Engineer: The target is UDP-4-amino-4,6-dideoxy-N-acetyl-beta-L-altrosamine N-acetyltransferase from Bacillota.

Target sequence: MEGTGNYKLTNILEKHEKILLSWRNSDHVSKYMFSESVITEEAHHRWFQNLIKGSGIIGKVLLFNEKPIGFVNFSNIEPKHNKCHWGFYIGEGDAPRGSGTIMGLLALSCIFEEYLLRKLCTEVLDFNNISINYHQKLGFVEEGRLKKHIYKNNSFHDVIVMALFNEDWSRNKEQKFIEWREKYGGANNY

Starting minibinder: MTKEELLKFLQERYEAVQKFLKGELTNEEWEKIKERLDSEQNDSLSSEEKSTYKEYVAYLLAQMK

A model of the two together, with the target as the first chain:
Amino acid sequence: MEGTGNYKLTNILEKHEKILLSWRNSDHVSKYMFSESVITEEAHHRWFQNLIKGSGIIGKVLLFNEKPIGFVNFSNIEPKHNKCHWGFYIGEGDAPRGSGTIMGLLALSCIFEEYLLRKLCTEVLDFNNISINYHQKLGFVEEGRLKKHIYKNNSFHDVIVMALFNEDWSRNKEQKFIEWREKYGGANNY
Amino acid sequence: MTKEELLKFLQERYEAVQKFLKGELTNEEWEKIKERLDSEQNDSLSSEEKSTYKEYVAYLLAQMK
């Protein structure tokens, strides 16, 4: 996509294992995760090997000027219903403004255009207003609310169930990229 | 690209994706197929054909089980 030149999604590689663990266990990533546990090296290694060596599993790394800064995972893939879930984060604390948004736009282009996905699903903790707003701006709509579904931080929390359909993404994607370029393009992309 | 060629192209991609997601293609096999299909698509679609492509994607996805 023109105007996103310093950003690209690449396939996840063996060399990314340690940085993904470090990001996942960092405070700015982990505080919004469903699990409260620190991820051990052994648990991460098993997960990572399945991600790399598995079939039908999609993980991508966001690069900014060739440097890894973020991660996107497509999971719970159901070929029969042509739907899946995603999860993601910006791992580097000093990533340029707008990195999270362009990561989402590139990932949505990937899953909807390269993989022809019909429906992309996500689940967001009720206190994660940044993520709720992020998904709404990308065009996700709420499909449900699971009451007091997850125990975290000494309290039970609702889970907001959201989805985005290929047809809606395809209709709106060009405008989303234009808006990103107008807000963040140039100065923030170095 | 004719309408029929575009539908055939989309069906080929869909079938390859389904094989990959079902575990019937390795990541390497899928990447080779994707690169070929992406190259063919980039060579074939004008801006006007992008609207037609979108219609065919919607049609194809509506026919899935």

Analyst: All structures and binding outcomes here come from computation rather than experiment.

Engineer: The first round makes Arg13Glu in the binder's first helix and Lys34Met in its second. What happens?

Analyst: A large predicted loss, with no reliable placement of the binder. In the starting design, Arg13 hydrogen-bonds to the backbone of target Glu114, and Lys34 forms a salt bridge with that glutamate. Removing both positive charges and adding a negative one probably suits this acidic spot poorly.

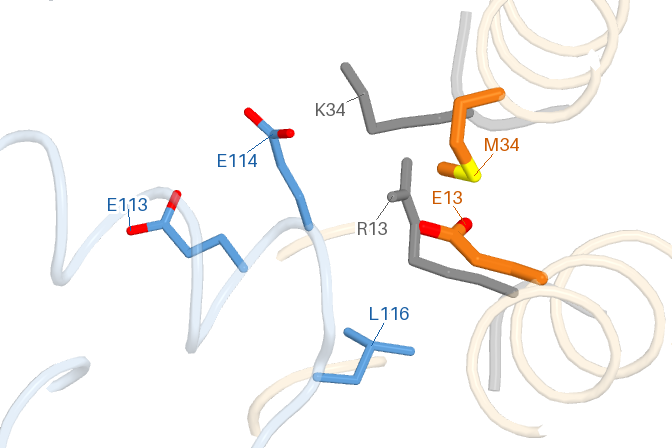
Arg13Glu and Lys34Met near target Glu113, Glu114 and Leu116, with old side chains gray, new ones orange and target residues blue. Dashes in these pictures mark polar contacts in a single prediction; the text counts only contacts that most of the models share.

Engineer: What about Tyr14Phe and Phe20Met in the first helix, with Val57Ser in the third?

Analyst: That variant badly underperforms in silico, and its position on the target is uncertain. Originally, Tyr14 rests on target Leu116, Phe20 lies against target Gly56, Ile58 and Tyr115, and Val57 grazes target Asn166. Losing the Phe20 ring may matter, but the effects cannot be separated.

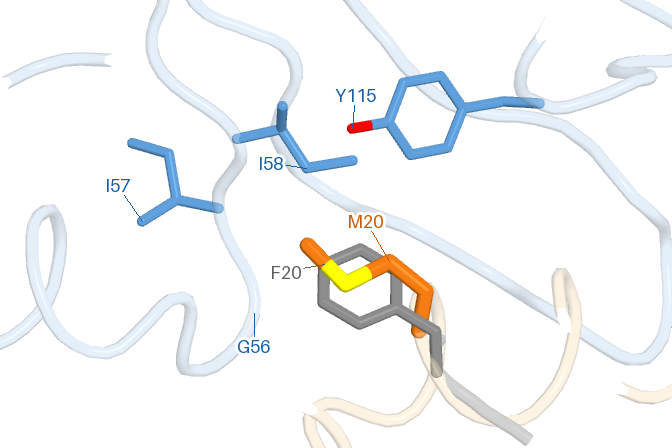
Phe20Met beside target Gly56, Ile57, Ile58 and Tyr115.

Engineer: And Leu21Phe alone, in the first helix?

Analyst: It is expected to be a stronger binder, and becomes the working design. Leucine touches target Ile77 and Pro79, while phenylalanine also reaches target Tyr115 and Leu117. The larger ring seems to fill this hydrophobic pocket more completely. Binder Val57 also picks up target Leu116.

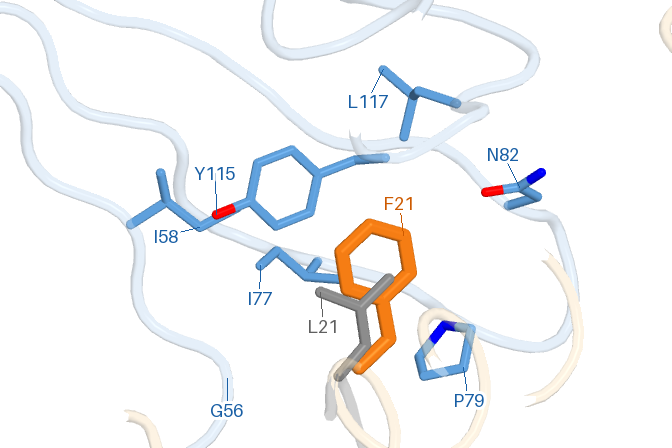
Leu21Phe among target Ile77, Pro79, Tyr115 and Leu117.

Engineer: How do Leu10Met and Phe21Tyr fare, both in that helix?

Analyst: They are far inferior by the score. Position 10 only brushes target Leu116 either way. Tyr21 gains a hydrogen bond to the backbone of target Tyr115 but loses target Leu117. A hydroxyl may keep the ring from settling into the greasy pocket, though Met10 could contribute.

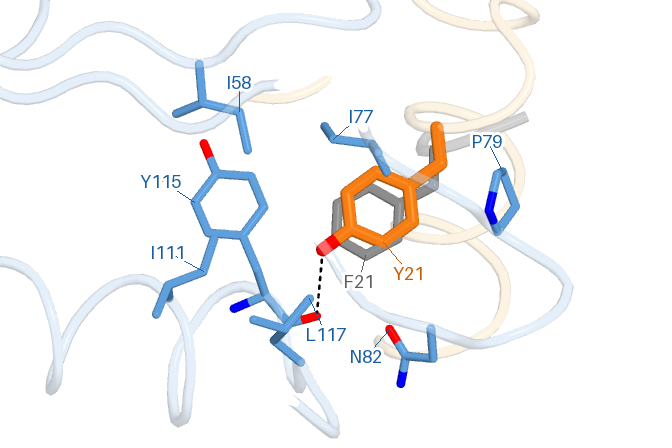
Phe21Tyr with target Ile77, Pro79, Tyr115 and Leu117.

Engineer: What does Arg13His do by itself?

Analyst: It is expected to reduce affinity. Histidine keeps both the hydrogen bond to the backbone of target Glu114 and the contact with target Leu116, so the explanation is not obvious. Arginine's positive charge may help here. Elsewhere, binder Lys34 and Lys54 end up near target Lys60 and Lys173, respectively, where they could be repelled.

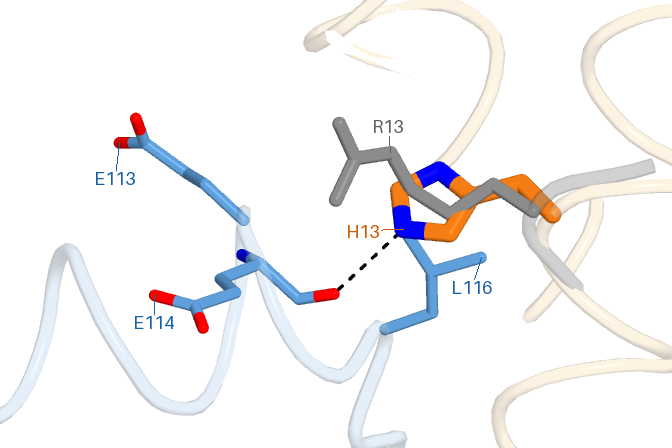
Arg13His next to target Glu113, Glu114 and Leu116.

Engineer: Suppose we combine Phe20Val and Phe21Ile with Met64Leu, near the binder's C-terminus?

Analyst: The predicted loss is large, and no dependable complex emerges. The two phenylalanines cover a target patch that includes Ile58, Ile77, Pro79 and Tyr115, while Met64 meets target Asn82 and Arg118. Smaller, branched side chains plausibly leave that patch underfilled.

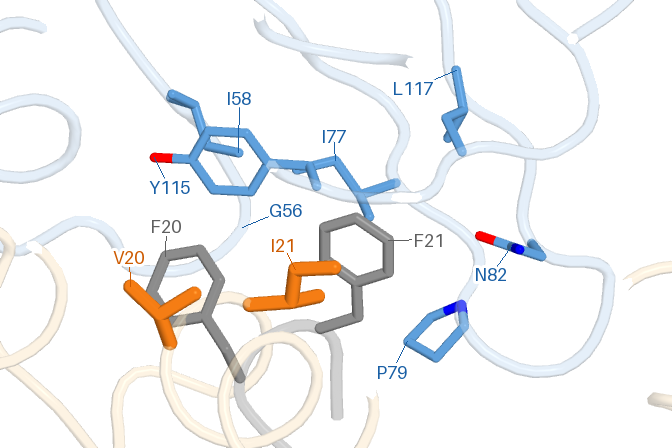
Phe21Ile and Phe20Val facing target Ile58, Ile77, Pro79 and Tyr115.

Engineer: And Phe21Thr on its own?

Analyst: It is expected to be a much weaker binder. Threonine still touches target Ile77 and Pro79 but no longer reaches target Tyr115 or Leu117. This single substitution shows how much rests on position 21, which apparently needs nonpolar bulk.

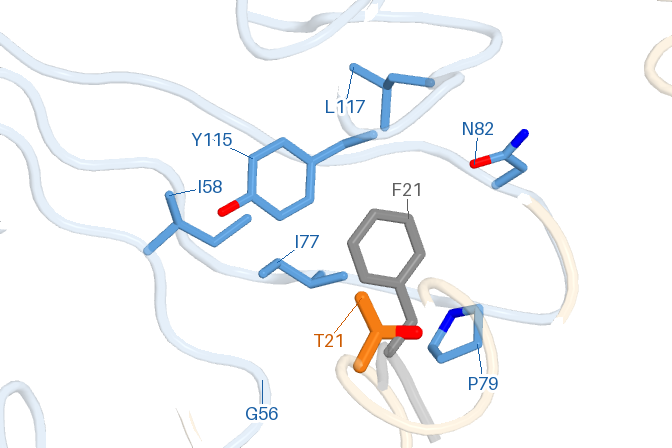
Phe21Thr near target Ile77, Pro79, Tyr115 and Leu117.

Engineer: What about its neighbor, with Lys22Asn?

Analyst: That is about level by the score, so the working design keeps Lys22. Both side chains lean on target Pro79, suggesting that the contact needs neither lysine's charge nor its length.

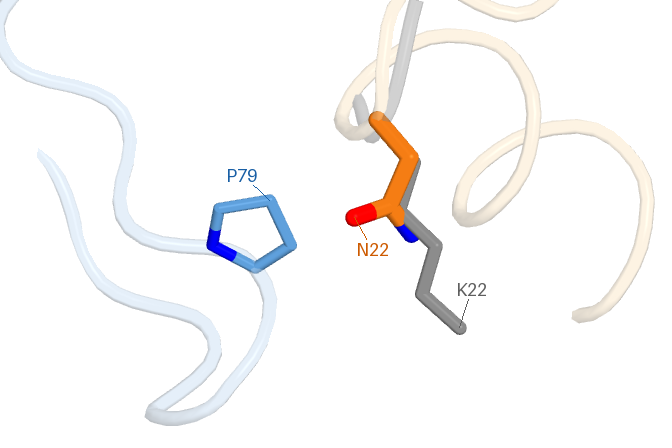
Lys22Asn beside target Pro79.

Engineer: How about Phe21Glu, Gly23Tyr in the following loop, and Glu31Thr in the second helix?

Analyst: Together they are expected to reduce affinity sharply, and the binding arrangement becomes unclear. Gly23 only skims target Ser55, and Glu31 lightly meets target Asn11, Lys60 and Tyr115. Putting a carboxylate in Phe21's hydrophobic pocket is the likeliest problem, although replacing a loop glycine could also strain the binder.

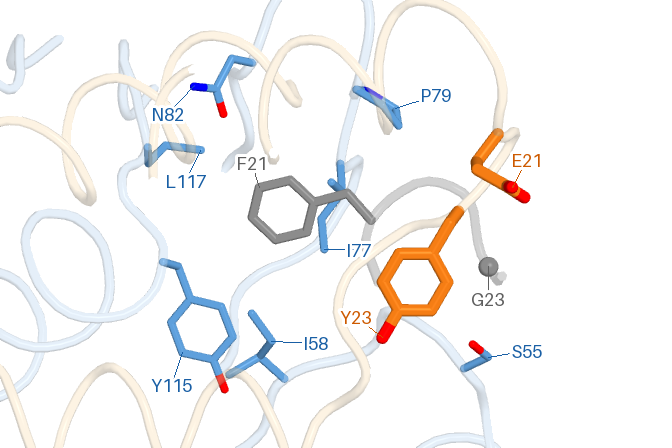
Phe21Glu and Gly23Tyr laid onto the earlier design's pose, with target Ser55, Ile77, Pro79 and Tyr115.

Engineer: What comes of Arg13Lys, Val17Leu and Met64Ile?

Analyst: The combination underperforms in silico by a wide margin. Lys13 hydrogen-bonds to the backbone of target Glu113 instead of Glu114 and leaves target Leu116. Leu17, in the first helix, adds that leucine to its contact with target Tyr115. Ile64 trades target Arg118 for His81. Binder Phe21 also loses target Leu117, so these chemically mild changes may together shift the binder's seating.

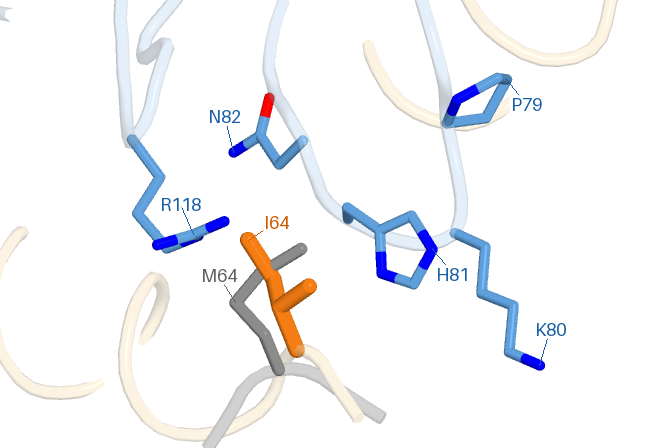
Met64Ile near target His81, Asn82 and Arg118.

Engineer: And Arg13Tyr, Phe21Trp and Lys22Arg together?

Analyst: They are far inferior by the score, without a trustworthy bound structure. Tyrosine removes the positive charge near target Glu114, and tryptophan may be too large for the pocket by target Ile77 and Leu117. Arginine is a milder change beside target Pro79, but none is tested alone.

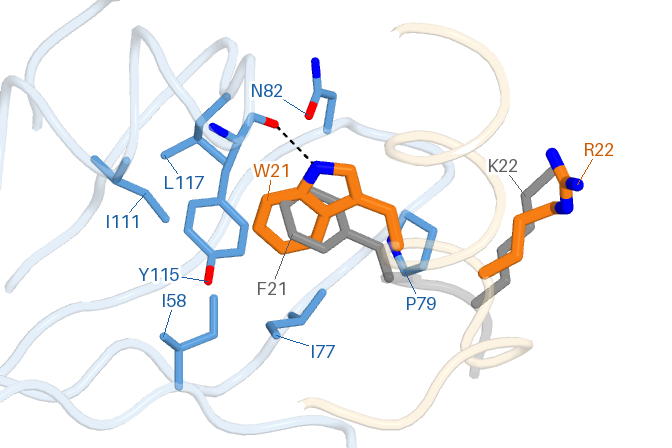
Phe21Trp and Lys22Arg with target Ile77, Pro79, Tyr115 and Leu117.

Engineer: In the third helix, what happens with Val57Ile and Ala58Pro?

Analyst: A predicted gain, and both enter the working design. Ile57 keeps valine's contact with target Leu116 and adds target Glu113. Pro58 settles against target Glu167 and Ser170, where alanine has no lasting contact. Binder Lys54 also gains a salt bridge to target Glu113. Proline often bends a helix, which might improve the fit here, but the pair shares the credit.

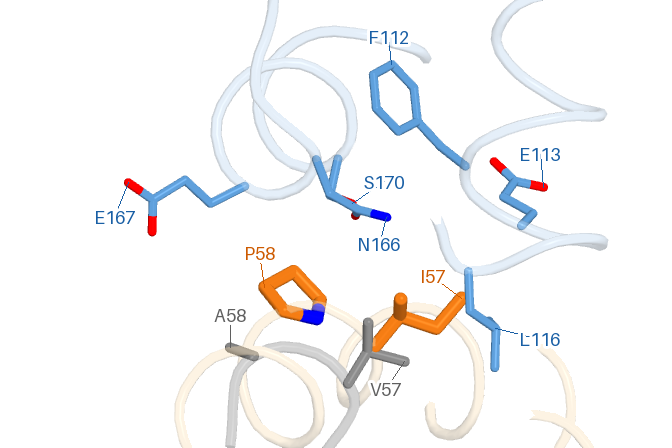
Val57Ile and Ala58Pro against target Glu113, Leu116, Glu167 and Ser170.

Engineer: How does Phe20Tyr do with Ser51Lys and Leu60Phe in the third helix?

Analyst: This set is expected to enhance affinity, and all three are carried forward. Tyr20 preserves the ring's contacts with target Ile58 and Tyr115, while position 60 makes no consistent target contact before or after. Lys51 forms a salt bridge with target Glu174, which serine does not engage. That charge pairing is a plausible cause, though it is not isolated.

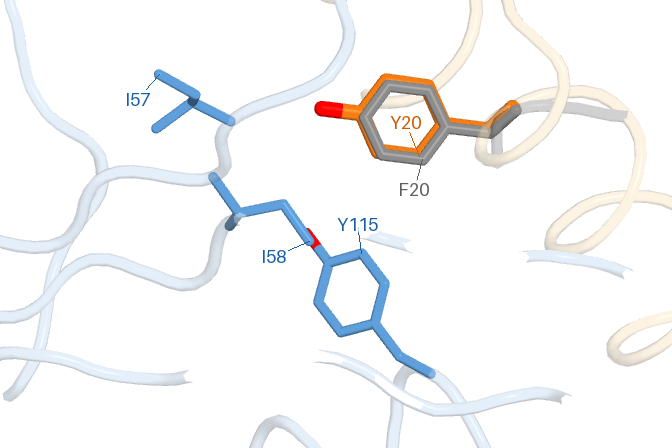
Phe20Tyr beside target Ile57, Ile58 and Tyr115.

Engineer: What about Gln18Phe and Phe21Ile in the first helix, plus Leu61Phe in the third?

Analyst: The result is expected to be a far weaker binder. Phe18 meets target Pro79 more fully than glutamine does, and Phe61 extends beyond target Asn166 to Leu116, Leu117 and Arg118. But Ile21 loses target Tyr115 and Leu117, just as threonine does. Added contact elsewhere apparently cannot make up for an underfilled pocket, and Phe61 may carry its own cost.

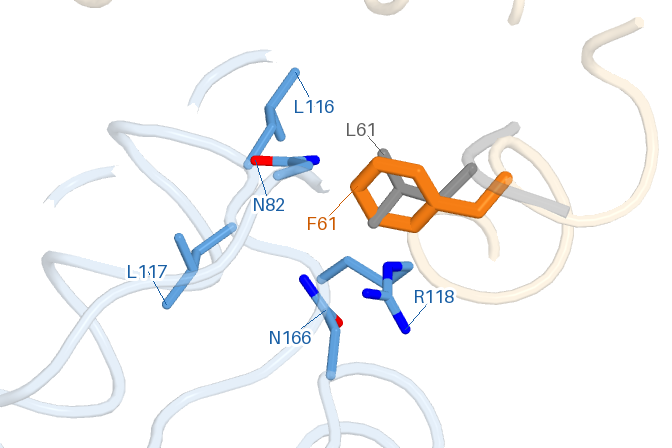
Leu61Phe among target Leu116, Leu117, Arg118 and Asn166.

Engineer: And Leu61Trp alone?

Analyst: It underperforms in silico. Tryptophan lies against target Arg118 in place of leucine's contact with target Asn166, and binder Lys54 loses its packing against target Glu113. The bulky ring may nudge the third helix out of position.

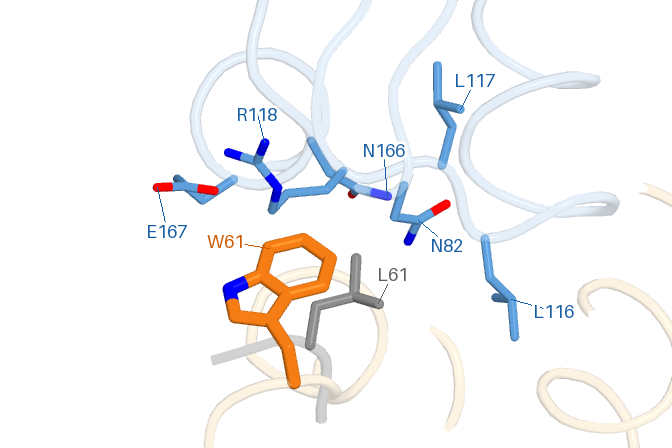
Leu61Trp near target Arg118 and Asn166.

Engineer: What does Glu31Ser do in the second helix?

Analyst: There is essentially no predicted change, and Glu31 stays. Serine gives up glutamate's hydrogen bond to target Asn11 and only grazes that residue. Either the bond contributes little, or small adjustments offset it, such as binder Lys34 meeting target Tyr115.

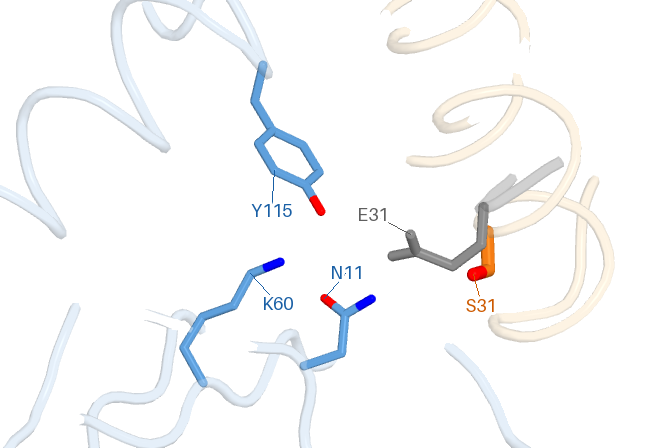
Glu31Ser facing target Asn11, Lys60 and Tyr115.

Engineer: How about Gln18Asp with Asn27Leu, early in the second helix?

Analyst: That pair is inferior by the score. Position 18 stays only marginally in touch with the target. Asn27 hydrogen-bonds to the backbone of target Leu51, Ile52 and Gly54, whereas leucine merely rests against target Lys53 and Gly54. Exposed backbone probably prefers a polar partner, although Asp18 may contribute, and binder Phe21 also loses target Leu117.

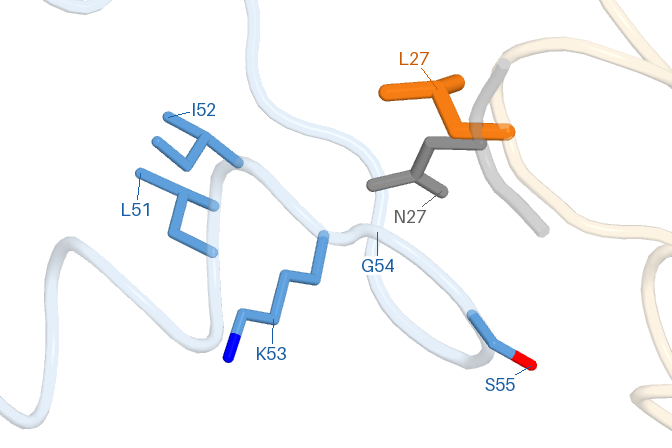
Asn27Leu alongside target Leu51, Ile52, Lys53 and Gly54.

Engineer: And Leu61His?

Analyst: It is expected to reduce affinity. Histidine touches target Leu116 and hydrogen-bonds to its backbone, but gives up leucine's contact with target Asn166. As with tryptophan, a new interaction does not seem to repay the loss of leucine's fit.

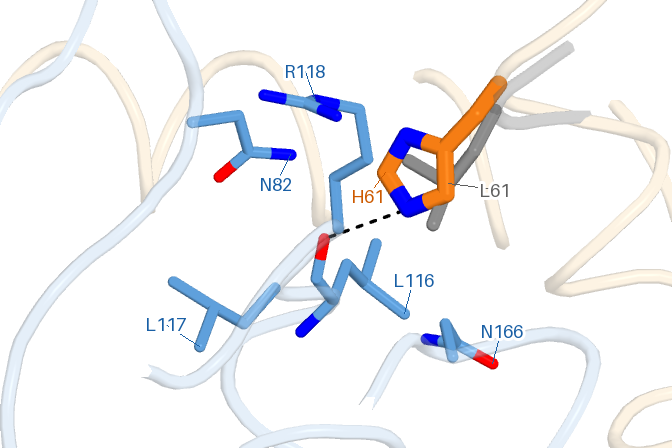
Leu61His with target Leu116, Arg118 and Asn166.

Engineer: Which design comes out best overall?

Analyst: The working design carrying Phe20Tyr, Leu21Phe, Ser51Lys, Val57Ile, Ala58Pro and Leu60Phe. It is far superior to the start by the score, and its interface is predicted with confidence.

Final sequence: MTKEELLKFLQERYEAVQKYFKGELTNEEWEKIKERLDSEQNDSLSSEEKKTYKEYIPYFLAQMK

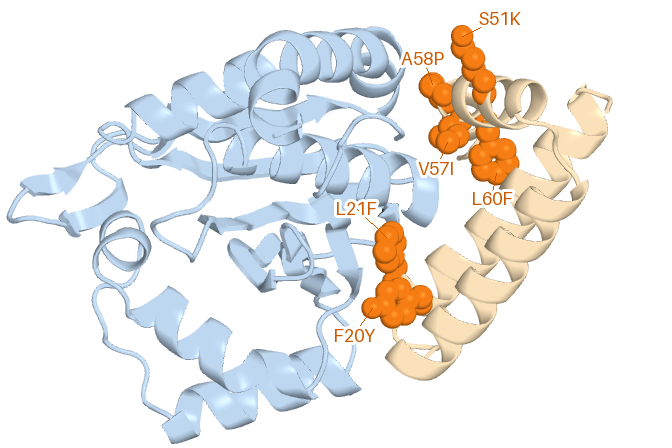
The whole final complex, with the target pale blue, the binder pale orange and side chains that differ from the start as orange spheres.

Engineer: So what does this target want from a binder?

Analyst: The predictions favor a hydrophobic center around target Tyr115 and Leu116. The clearest preference is for binder Phe21, in the pocket formed by target Ile77, Pro79, Tyr115 and Leu117. Around it, binder Val17, Tyr20 and Trp30 meet target Tyr115, while binder Leu10, Tyr14 and Ile57 cover target Leu116. The third helix fits well with Pro58 and Leu61.

Around that center, they favor positive side chains facing the target's glutamates: Arg13 and Lys34 at Glu114, Lys54 at Glu113, and Lys51 at Glu174. Binder Asn27 supplies an amide for exposed target backbone. Several of these preferences rest on combined substitutions or modelled contacts alone. Binder positions 22 and 31 each tolerate a smaller polar residue.

The predictions argue against smaller or polar residues at binder position 21, and every variant with tyrosine or tryptophan there also fares badly. They likewise disfavor replacing Arg13, putting tryptophan or histidine at position 61, and giving up a good nonpolar fit for an extra hydrogen bond.